A nanobody against a minor capsid protein from Heliobacteriaceae

The starting design was a 118-residue nanobody, modelled against a minor capsid protein from Heliobacteriaceae, where it lay across a helix, a strand and the loop that follows.

Target sequence: MKVMDLIQYLCNRVEAVYFANRFPPTGPDDCVVVTIFGGGPPDRNIRRPSFQVMVRSKHPAQAEQKAGEFLDMLHQKRGFQIGSEQVILCNAQNSAPLYAGTDENGRSFYSVNFSILLEVD

Starting nanobody sequence: QWQLVESGGGLVQAGGSLRLSCTASGFTFRLYHMGWYRQTAGNEREWVAFISFSGAKVYADSVKGRFTISRDNAKNTVYLQMNSLKPEDTAVYYCAAFPVSNPDLRHWGQGTPVTVSS

Folding the sequences together gives this model.
């Protein structure tokens, strides 16, 4: 699973400013960062990546609410494609967005984490 | 090698309009976010507007409702339509481009000056 294919899937469904891996040094305060992790072990043609959506906003309630949109959209979602790869199941790892701190510019962070079951080939 | 070239700056009376353009080459434009920044003498560059690779638009509060950012991926060009211009909008305007995958690798244009007279 490639991070740009995942961002293309997400940006058509949740309105936000998307970056991969890192927040920009300057620009909009309100944005999201998508990061893919290795997740669970492979099994034949099944892959088990995980990913995080980290939401940043100057308004803590807006960061929490936007993170909740990803949670609601993706939890227990089945039978969709990311790029050319078939997602069997996507589950949220937690019941609610996780508060992830505030930076030195007063911007609040909330994260949501997902486990994916992919079929390759 | 990449390049960003701004155009469309100039002198305009308060209440008037200008359209800035920025044409990109040397990178895959559709995979880049685009933005406009401005700078007055003795000050840091100020973010003005941003358009994501997918077309999402964000504006600084000082320009919201007056400025519109847009992009044309077929022409590798980003635009800034500036309406209801004020003397406070006088600055050098810079185009910026950076990849979605690595926002630290930002490219800057040379800038185009805009002067708004009262």
């Amino acid at each position: 699973m490639k991070v740009m294919d995942l961002i293309q899937y997400l940006c058509n469904r949740v309105e936000a400013v998307y970056f991969a891996n890192r927040f920009p040094p300057t620009g909009p305060d309100d944005c999201v960062v998508v990061t893919i992790f290795g997740g669970g072990p492979p099994d034949r043609n099944i892959r088990r990546p995980s990913f995080q959506v980290m939401v940043r906003s100057k308004h803590p309630a807006q960061a929490e609410q936007k993170a909740g949109e990803f949670l609601d959209m993706l939890h227990q979602k089945r039978g969709f494609q990311i790029g050319s790869e078939q997602v069997i199941l996507c589950n949220a790892q937690n019941s609610a967005p996780l508060y992830a701190g505030t930076d030195e510019n007063g911007r609040s962070f909330y994260s949501v984490n997902f486990s994916i079951l992919l079929e390759v080939d | 090698q990449w390049q960003l070239v701004e155009s469309g700056g100039g002198l305009v009376q308060a209440g008037g309009s200008l359209r800035l353009s920025c044409t990109a080459s040397g990178f895959t434009f559709r995979l880049y976010h685009m933005g406009w920044y401005r700078q007055t003498a003795g000050n840091e560059r100020e973010w003005v507007a941003f358009i994501s690779f997918s077309g999402a638009k964000v504006y600084a509060d000082s320009v919201k409702g007056r400025f519109t950012i847009s992009r044309d991926n077929a022409k590798n060009t980003v635009y800034l339509q500036m309406n209801s211009l004020k003397p406070e909008d006088t600055a050098v305007y810079y185009c910026a481009a950076f990849p979605v995958s690595n926002p630290d690798l930002r490219h800057w244009g040379q800038g185009t000056p805009v002067t708004v007279s009262s």

All structures and changes in binding described here were predicted by computation, and none was checked by measurement. Numbering runs sequentially along each chain, not by an antibody scheme.

On the target helix, the binder's CDR2 set F53 against I7 and Q8, and S54 against C11. Along the target strand, H33 of CDR1 touched F19 and hydrogen-bonded to the Y18 backbone, F50 of CDR2 covered V17 and F19, and V100 of CDR3 paired backbone to backbone with A20. The target loop, from R22 to P28, met CDR3 residues P103, D104 and R106, along with framework residues Y37 and W47. Each variant was made from the best design so far, the incumbent, and replaced it only if predicted to bind better.

The S101N and N102M variant did essentially nothing to predicted binding. In CDR3, S101 had grazed target A20 and N21, and asparagine similarly grazed M4 and A20, while position 102 found no lasting partner in either form. Such marginal contacts probably left little to gain or lose. The starting design remained the incumbent.

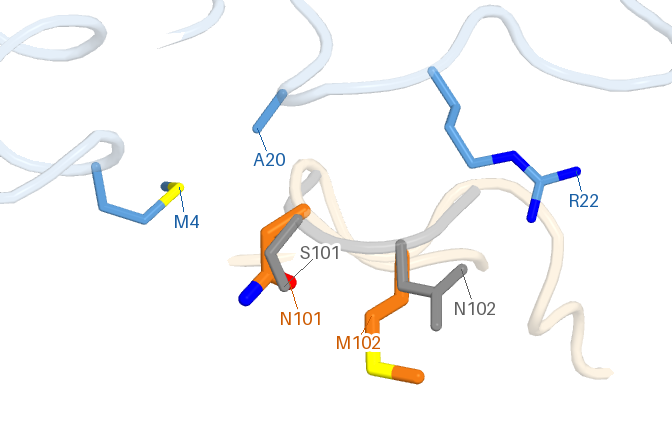
S101N and N102M near target M4, A20 and R22, with old side chains in gray, new ones in orange and target residues in blue. Here and below, any dashes link polar atoms that lie close in one sampled model; the text counts only contacts that most of the models share.

With F53Y and S54E, predicted binding deteriorated sharply. The original CDR2 pair had rested on target I7, Q8 and C11, but the variant could not be placed reliably. Adding a hydroxyl and a negative charge beside this largely nonpolar patch may have carried a cost in desolvation.

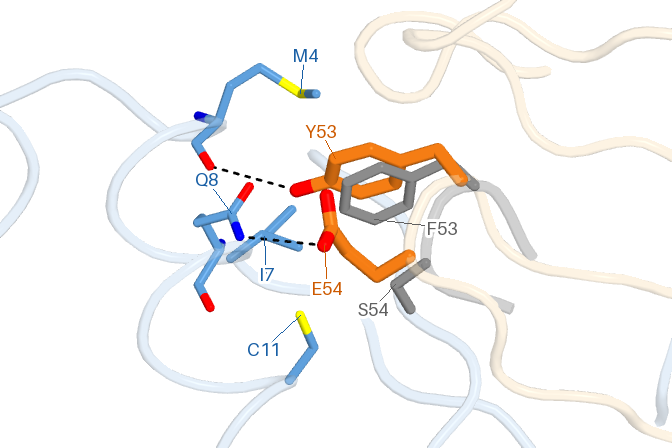
F53Y and S54E beside target M4, I7, Q8 and C11.

The pairing of F53I and N102E was predicted to underperform the incumbent by a wide margin, and no dependable binding geometry emerged. Isoleucine may have been a poor substitute for the flat ring on target I7 and Q8, although the new charge at 102, previously out of steady contact, could also have contributed.

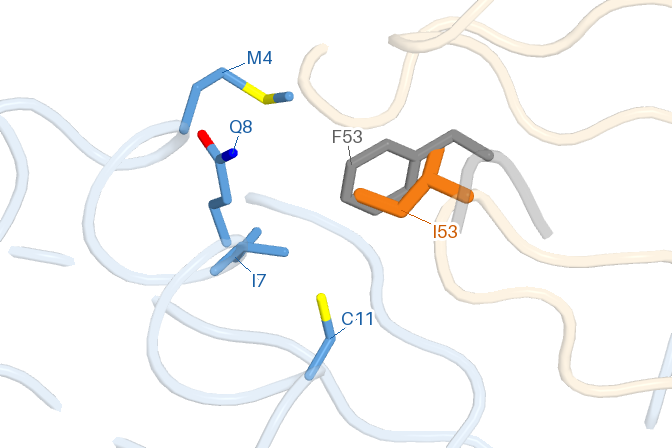
F53I beside target M4, I7, Q8 and C11.

S101K and P103R made the nanobody bind far worse in the model, leaving its position uncertain. Binder S101 had been peripheral, but P103 had nestled against target F19, R22 and P24. Long, positive side chains plausibly disrupted that compact fit and repelled target R22.

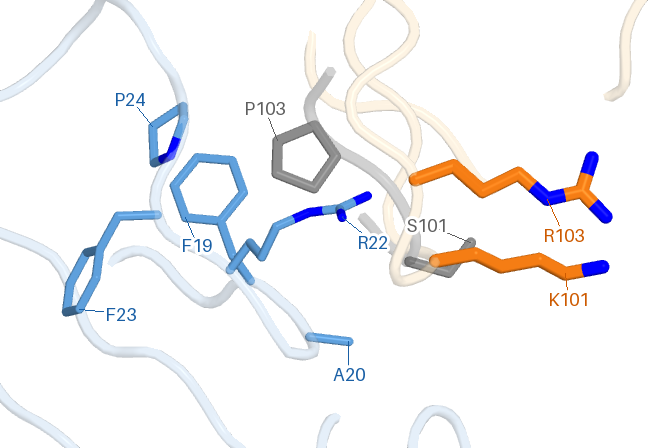
P103R and S101K, laid onto the earlier design's pose, with target F19, A20, R22, F23 and P24.

After F50W and P103E, predicted affinity worsened greatly, and no convincing complex formed. Binder F50 had bridged target V17, F19 and P28, a space perhaps too tight for tryptophan, while glutamate replaced the proline ring that had also met F19. Either change could have been responsible.

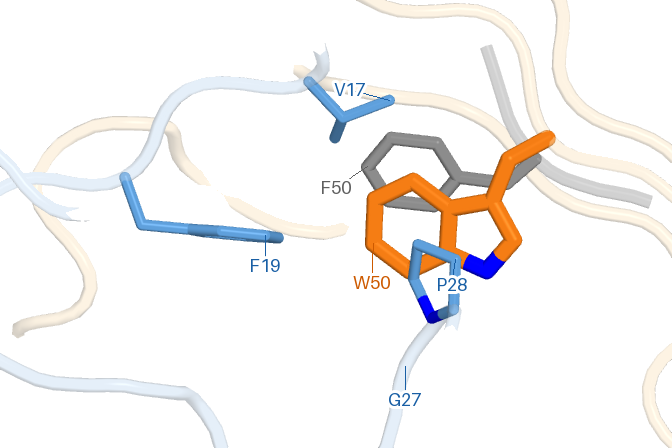
F50W among target V17, F19, G27 and P28.

What V100P and D104L did to predicted binding was improve it greatly. Proline kept the valine's contact with target M4 and its backbone hydrogen bond with A20, and may have stiffened CDR3. Leucine gave up the aspartate's salt bridge to target R22 and instead lay against R22 and P25; arginine has a hydrocarbon stem as well as a charged tip, so it can accommodate a nonpolar neighbour. Elsewhere, binder H33 and S52 gained contact with target V17, and binder W47 with target D29. Both substitutions were carried forward in the new incumbent, their separate contributions unresolved.

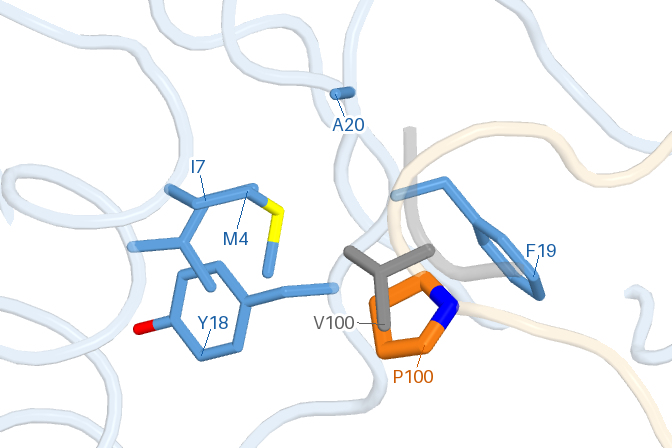
V100P with target M4, I7, Y18, F19 and A20.

With S101W and L104D, modelled binding deteriorated. Tryptophan touched target M4, as serine did in the incumbent, while aspartate recovered the salt bridge to target R22 at the expense of the leucine's packing on R22 and P25. Contacts with target A16, V17 and D29 also lapsed. This suggested that packing was worth more here than charge pairing, though the tryptophan clouded the comparison.

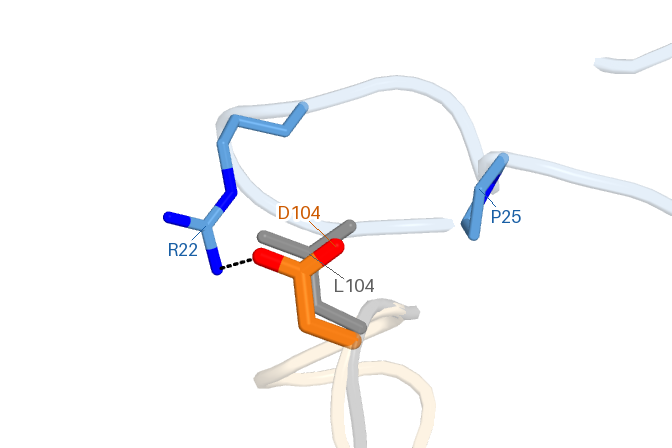
L104D beside target R22 and P25.

The set H33N and P103A fell far short of the incumbent in predicted binding and gave no trustworthy pose. Binder H33 had touched target V17 and F19 while bonding to the Y18 backbone, and P103 had met target F19 and R22 through P24. The smaller replacements probably left this central surface poorly covered.

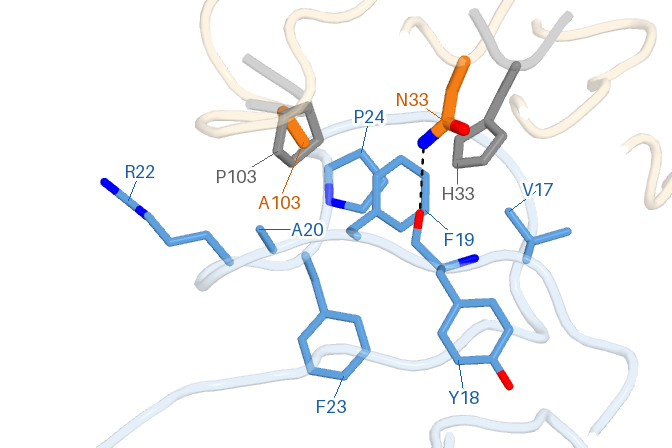
P103A and H33N with target V17 through A20 and R22 through P24.

S52I and F98N made the design a much poorer binder by computation, with no settled placement. S52 in CDR2 had adjoined target V17, and F98 in CDR3 had leaned on target F19. Crowding by the branched isoleucine was one possible cause, and the loss of a ring at 98 another.

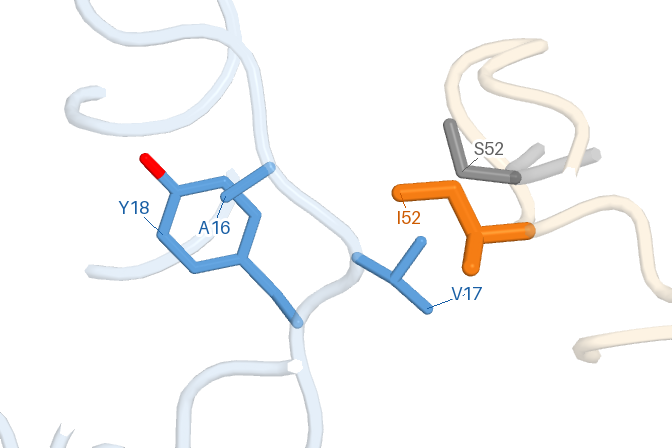
S52I near target A16, V17 and Y18.

Following S52A and P103L, expected affinity dropped steeply, and the complex could not be modelled with confidence. Alanine removed a hydroxyl beside target V17. Leucine preserved the nonpolar character that had faced target F19 and P24, but lacked proline's shape and backbone constraint, which may have mattered more.

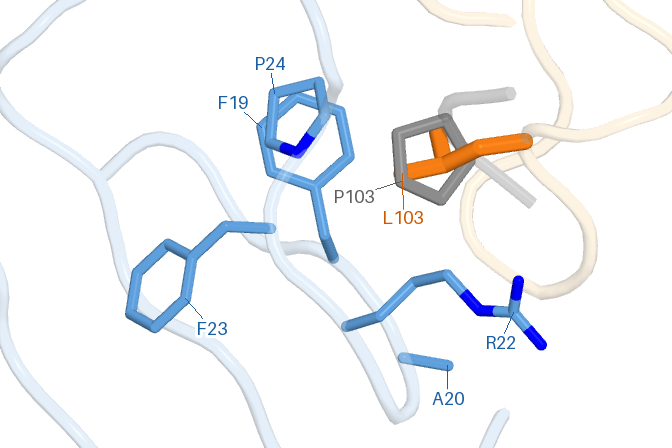
P103L with target F19, A20, R22, F23 and P24.

The effect of H33W and L104I was to reduce predicted binding severely, with no reliable pose to inspect. Tryptophan may have been too large to reproduce the histidine's hydrogen bond to the target Y18 backbone. Isoleucine, branching nearer the main chain than leucine, may also have fitted target R22 and P25 less well.

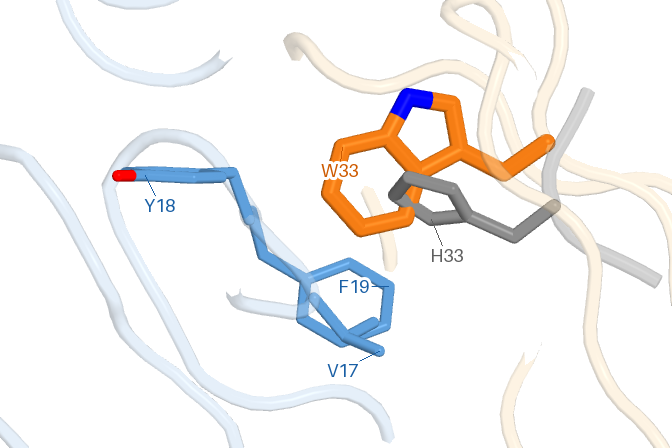
H33W against target V17, Y18 and F19.

For F53N and R106L, computed binding deteriorated greatly and the binder's orientation became doubtful. The incumbent's F53 had covered target I7 and C11, and its R106 had hydrogen-bonded to target T26. A polar group in place of the ring and a nonpolar one in place of the donor were both plausible mismatches.

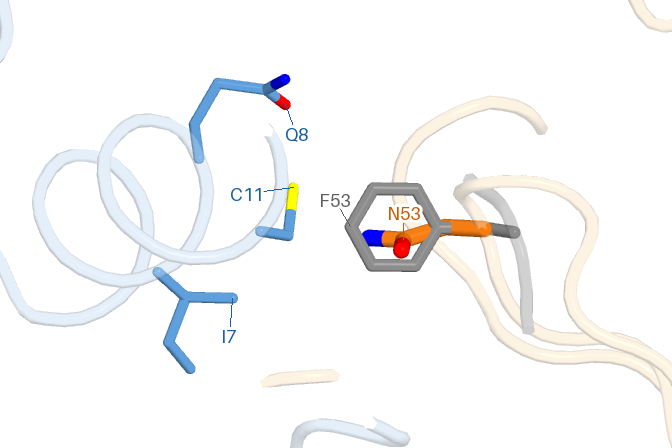
F53N beside target I7, Q8 and C11.

Together, S52T and S54G were predicted to underperform the incumbent badly. Threonine still reached target V17, but glycine lost the serine's contact with target C11. Binder Y37 gained a hydrogen bond to the target T26 backbone, while binder H33, W47 and A56 each shed packing. Added bulk at 52 or flexibility at 54 may have disturbed the seating of CDR2.

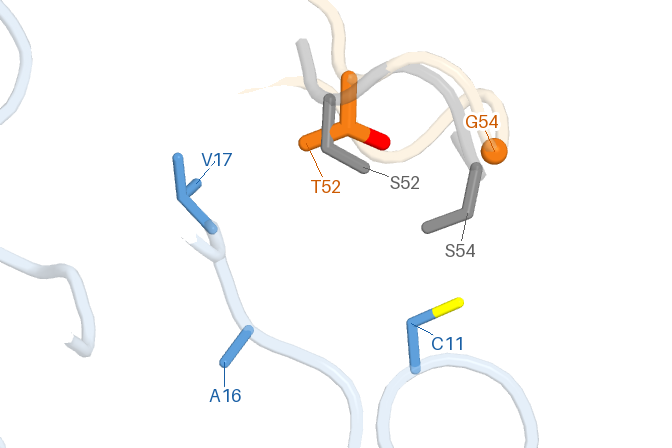
S52T and S54G near target C11, A16 and V17.

P100V and S101E made the nanobody bind much more weakly in the prediction. Valine retained the backbone bond with target A20 and touched I7 and F19 as well as M4, so its contacts did not explain the decline. Glutamate only brushed target M4, A20 and N21, and packing elsewhere on target E15, V17 and D29 diminished. Lost rigidity or the new charge could have been at fault.

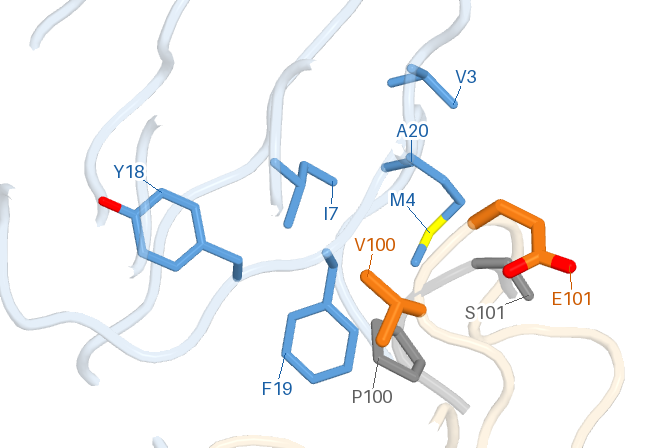
P100V and S101E with target V3, M4, I7, Y18, F19 and A20.

After S52R and S101T, predicted affinity fell a long way, and no credible arrangement was found. The serines had sat against target V17 and M4, respectively. Threonine was the milder change, so a lack of room for arginine beside the strand seemed the likelier cause.

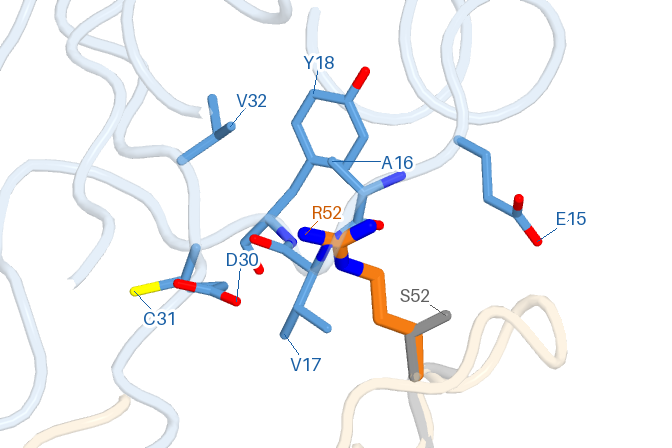
S52R, laid onto the earlier design's pose, with target E15 through Y18 and D30 through V32.

The H33N and P100V variant greatly reduced modelled binding and left the pose unresolved. Both positions had hydrogen-bonded to the target strand's backbone, at Y18 and A20. Valine had supported a defined complex in other designs, so suspicion fell more on asparagine, which is shorter than histidine and lacks its ring.

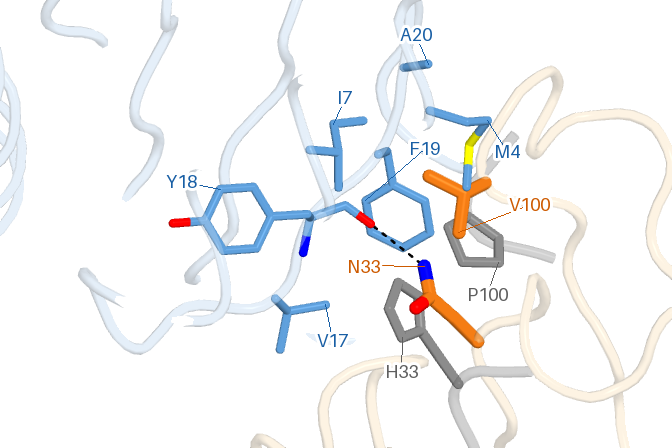
P100V and H33N with target M4, I7 and V17 through A20.

With S54R and R106M, predicted binding declined. Arginine at 54 kept the contact with target C11 and added a hydrogen bond to N12. Methionine, however, lost the bond to target T26 and merely skimmed P25 and T26, while binder P103 parted from target F23. The losses along the loop apparently outweighed any gain near the helix.

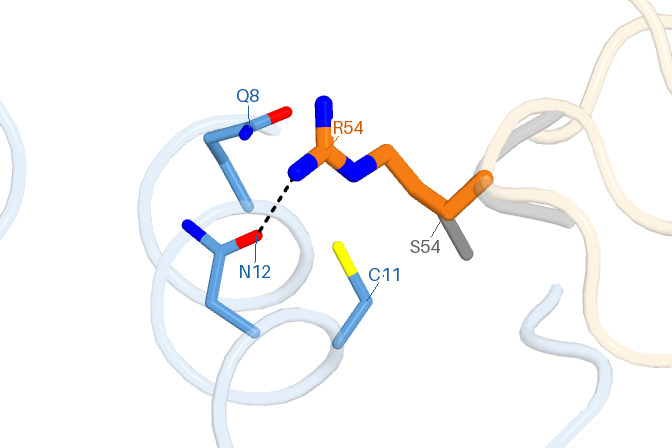
S54R beside target Q8, C11 and N12.

S52Y and F53A left the design far behind the incumbent in predicted binding, without a well-defined position on the target. Binder S52 had fitted against target V17, and F53 against target I7 and C11. Tyrosine may have overfilled the space beside the strand, while alanine probably left the helix patch uncovered.

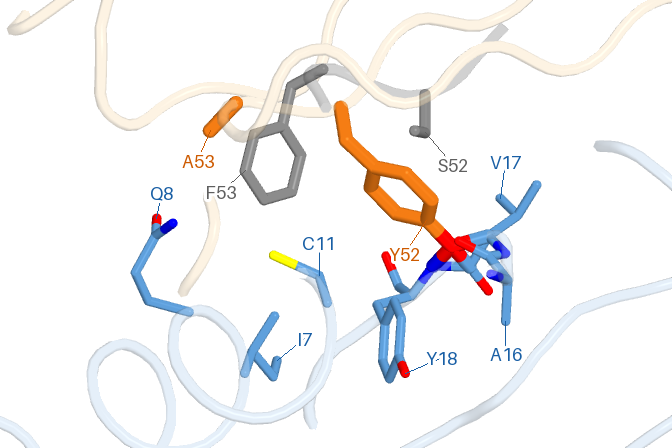
S52Y and F53A with target I7, Q8, C11 and A16 through Y18.

The combination of F98H and R106E outperformed the incumbent in predicted binding. Position 98 exchanged contact with target F19 for contact with T26. Where arginine had simply hydrogen-bonded to T26, glutamate bonded to both its side chain and its backbone and lay against P25 and T26. A carboxylate can accept hydrogen bonds from hydroxyl and backbone NH groups alike, which may explain the fit. Binder Y37 and F50 also gained packing on this loop, although contacts with target A16, V17 and D29 were lost elsewhere. Both substitutions were kept.

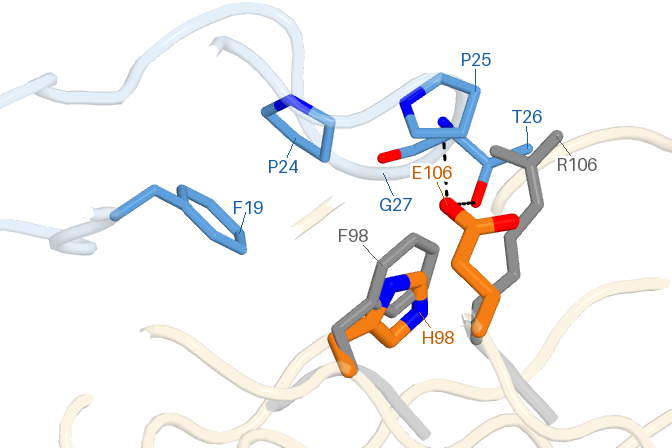
R106E and F98H with target F19 and P24 through G27.

That variant was the best design overall, differing from the start by F98H, V100P, D104L and R106E, all in CDR3. It was predicted to bind far better than the starting nanobody, and its interface was modelled with confidence.

Final nanobody sequence: QWQLVESGGGLVQAGGSLRLSCTASGFTFRLYHMGWYRQTAGNEREWVAFISFSGAKVYADSVKGRFTISRDNAKNTVYLQMNSLKPEDTAVYYCAAHPPSNPLLEHWGQGTPVTVSS

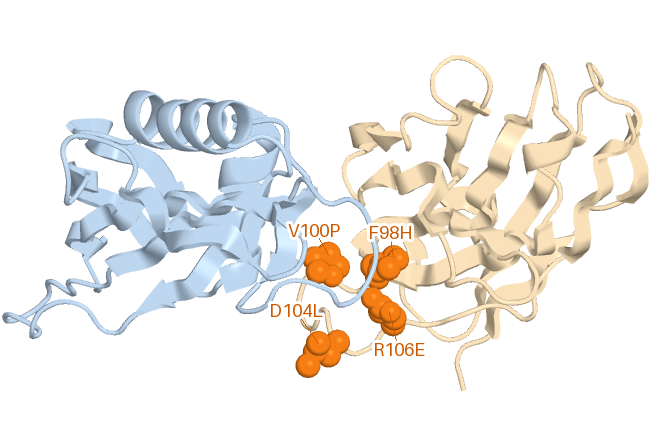
The whole final complex, with the target in pale blue, the binder in pale orange and the side chains that differ from the start as orange spheres.

For this target, the predictions favored a binder that combined backbone hydrogen bonds with closely fitted packing. Along the target strand, that meant histidine at binder position 33, bonded to Y18, phenylalanine at 50 against V17, and proline at 100, paired with A20. The helix patch at target I7 and C11 suited phenylalanine at 53. The target loop was best met by proline at 103, leucine rather than a salt-bridging aspartate at 104, and histidine at 98 with a hydrogen-bonding glutamate at 106 around target T26. Framework residues Y37, W47 and W108 completed the cover of that loop, and binder D61 formed a salt bridge with target K58.

The predictions disfavored variants that replaced binder H33, F53 or P103, exchanged the small serine at 52, or put a nonpolar side chain at 106. Because every variant changed two positions, these preferences remained inferences from recurring patterns rather than isolated effects.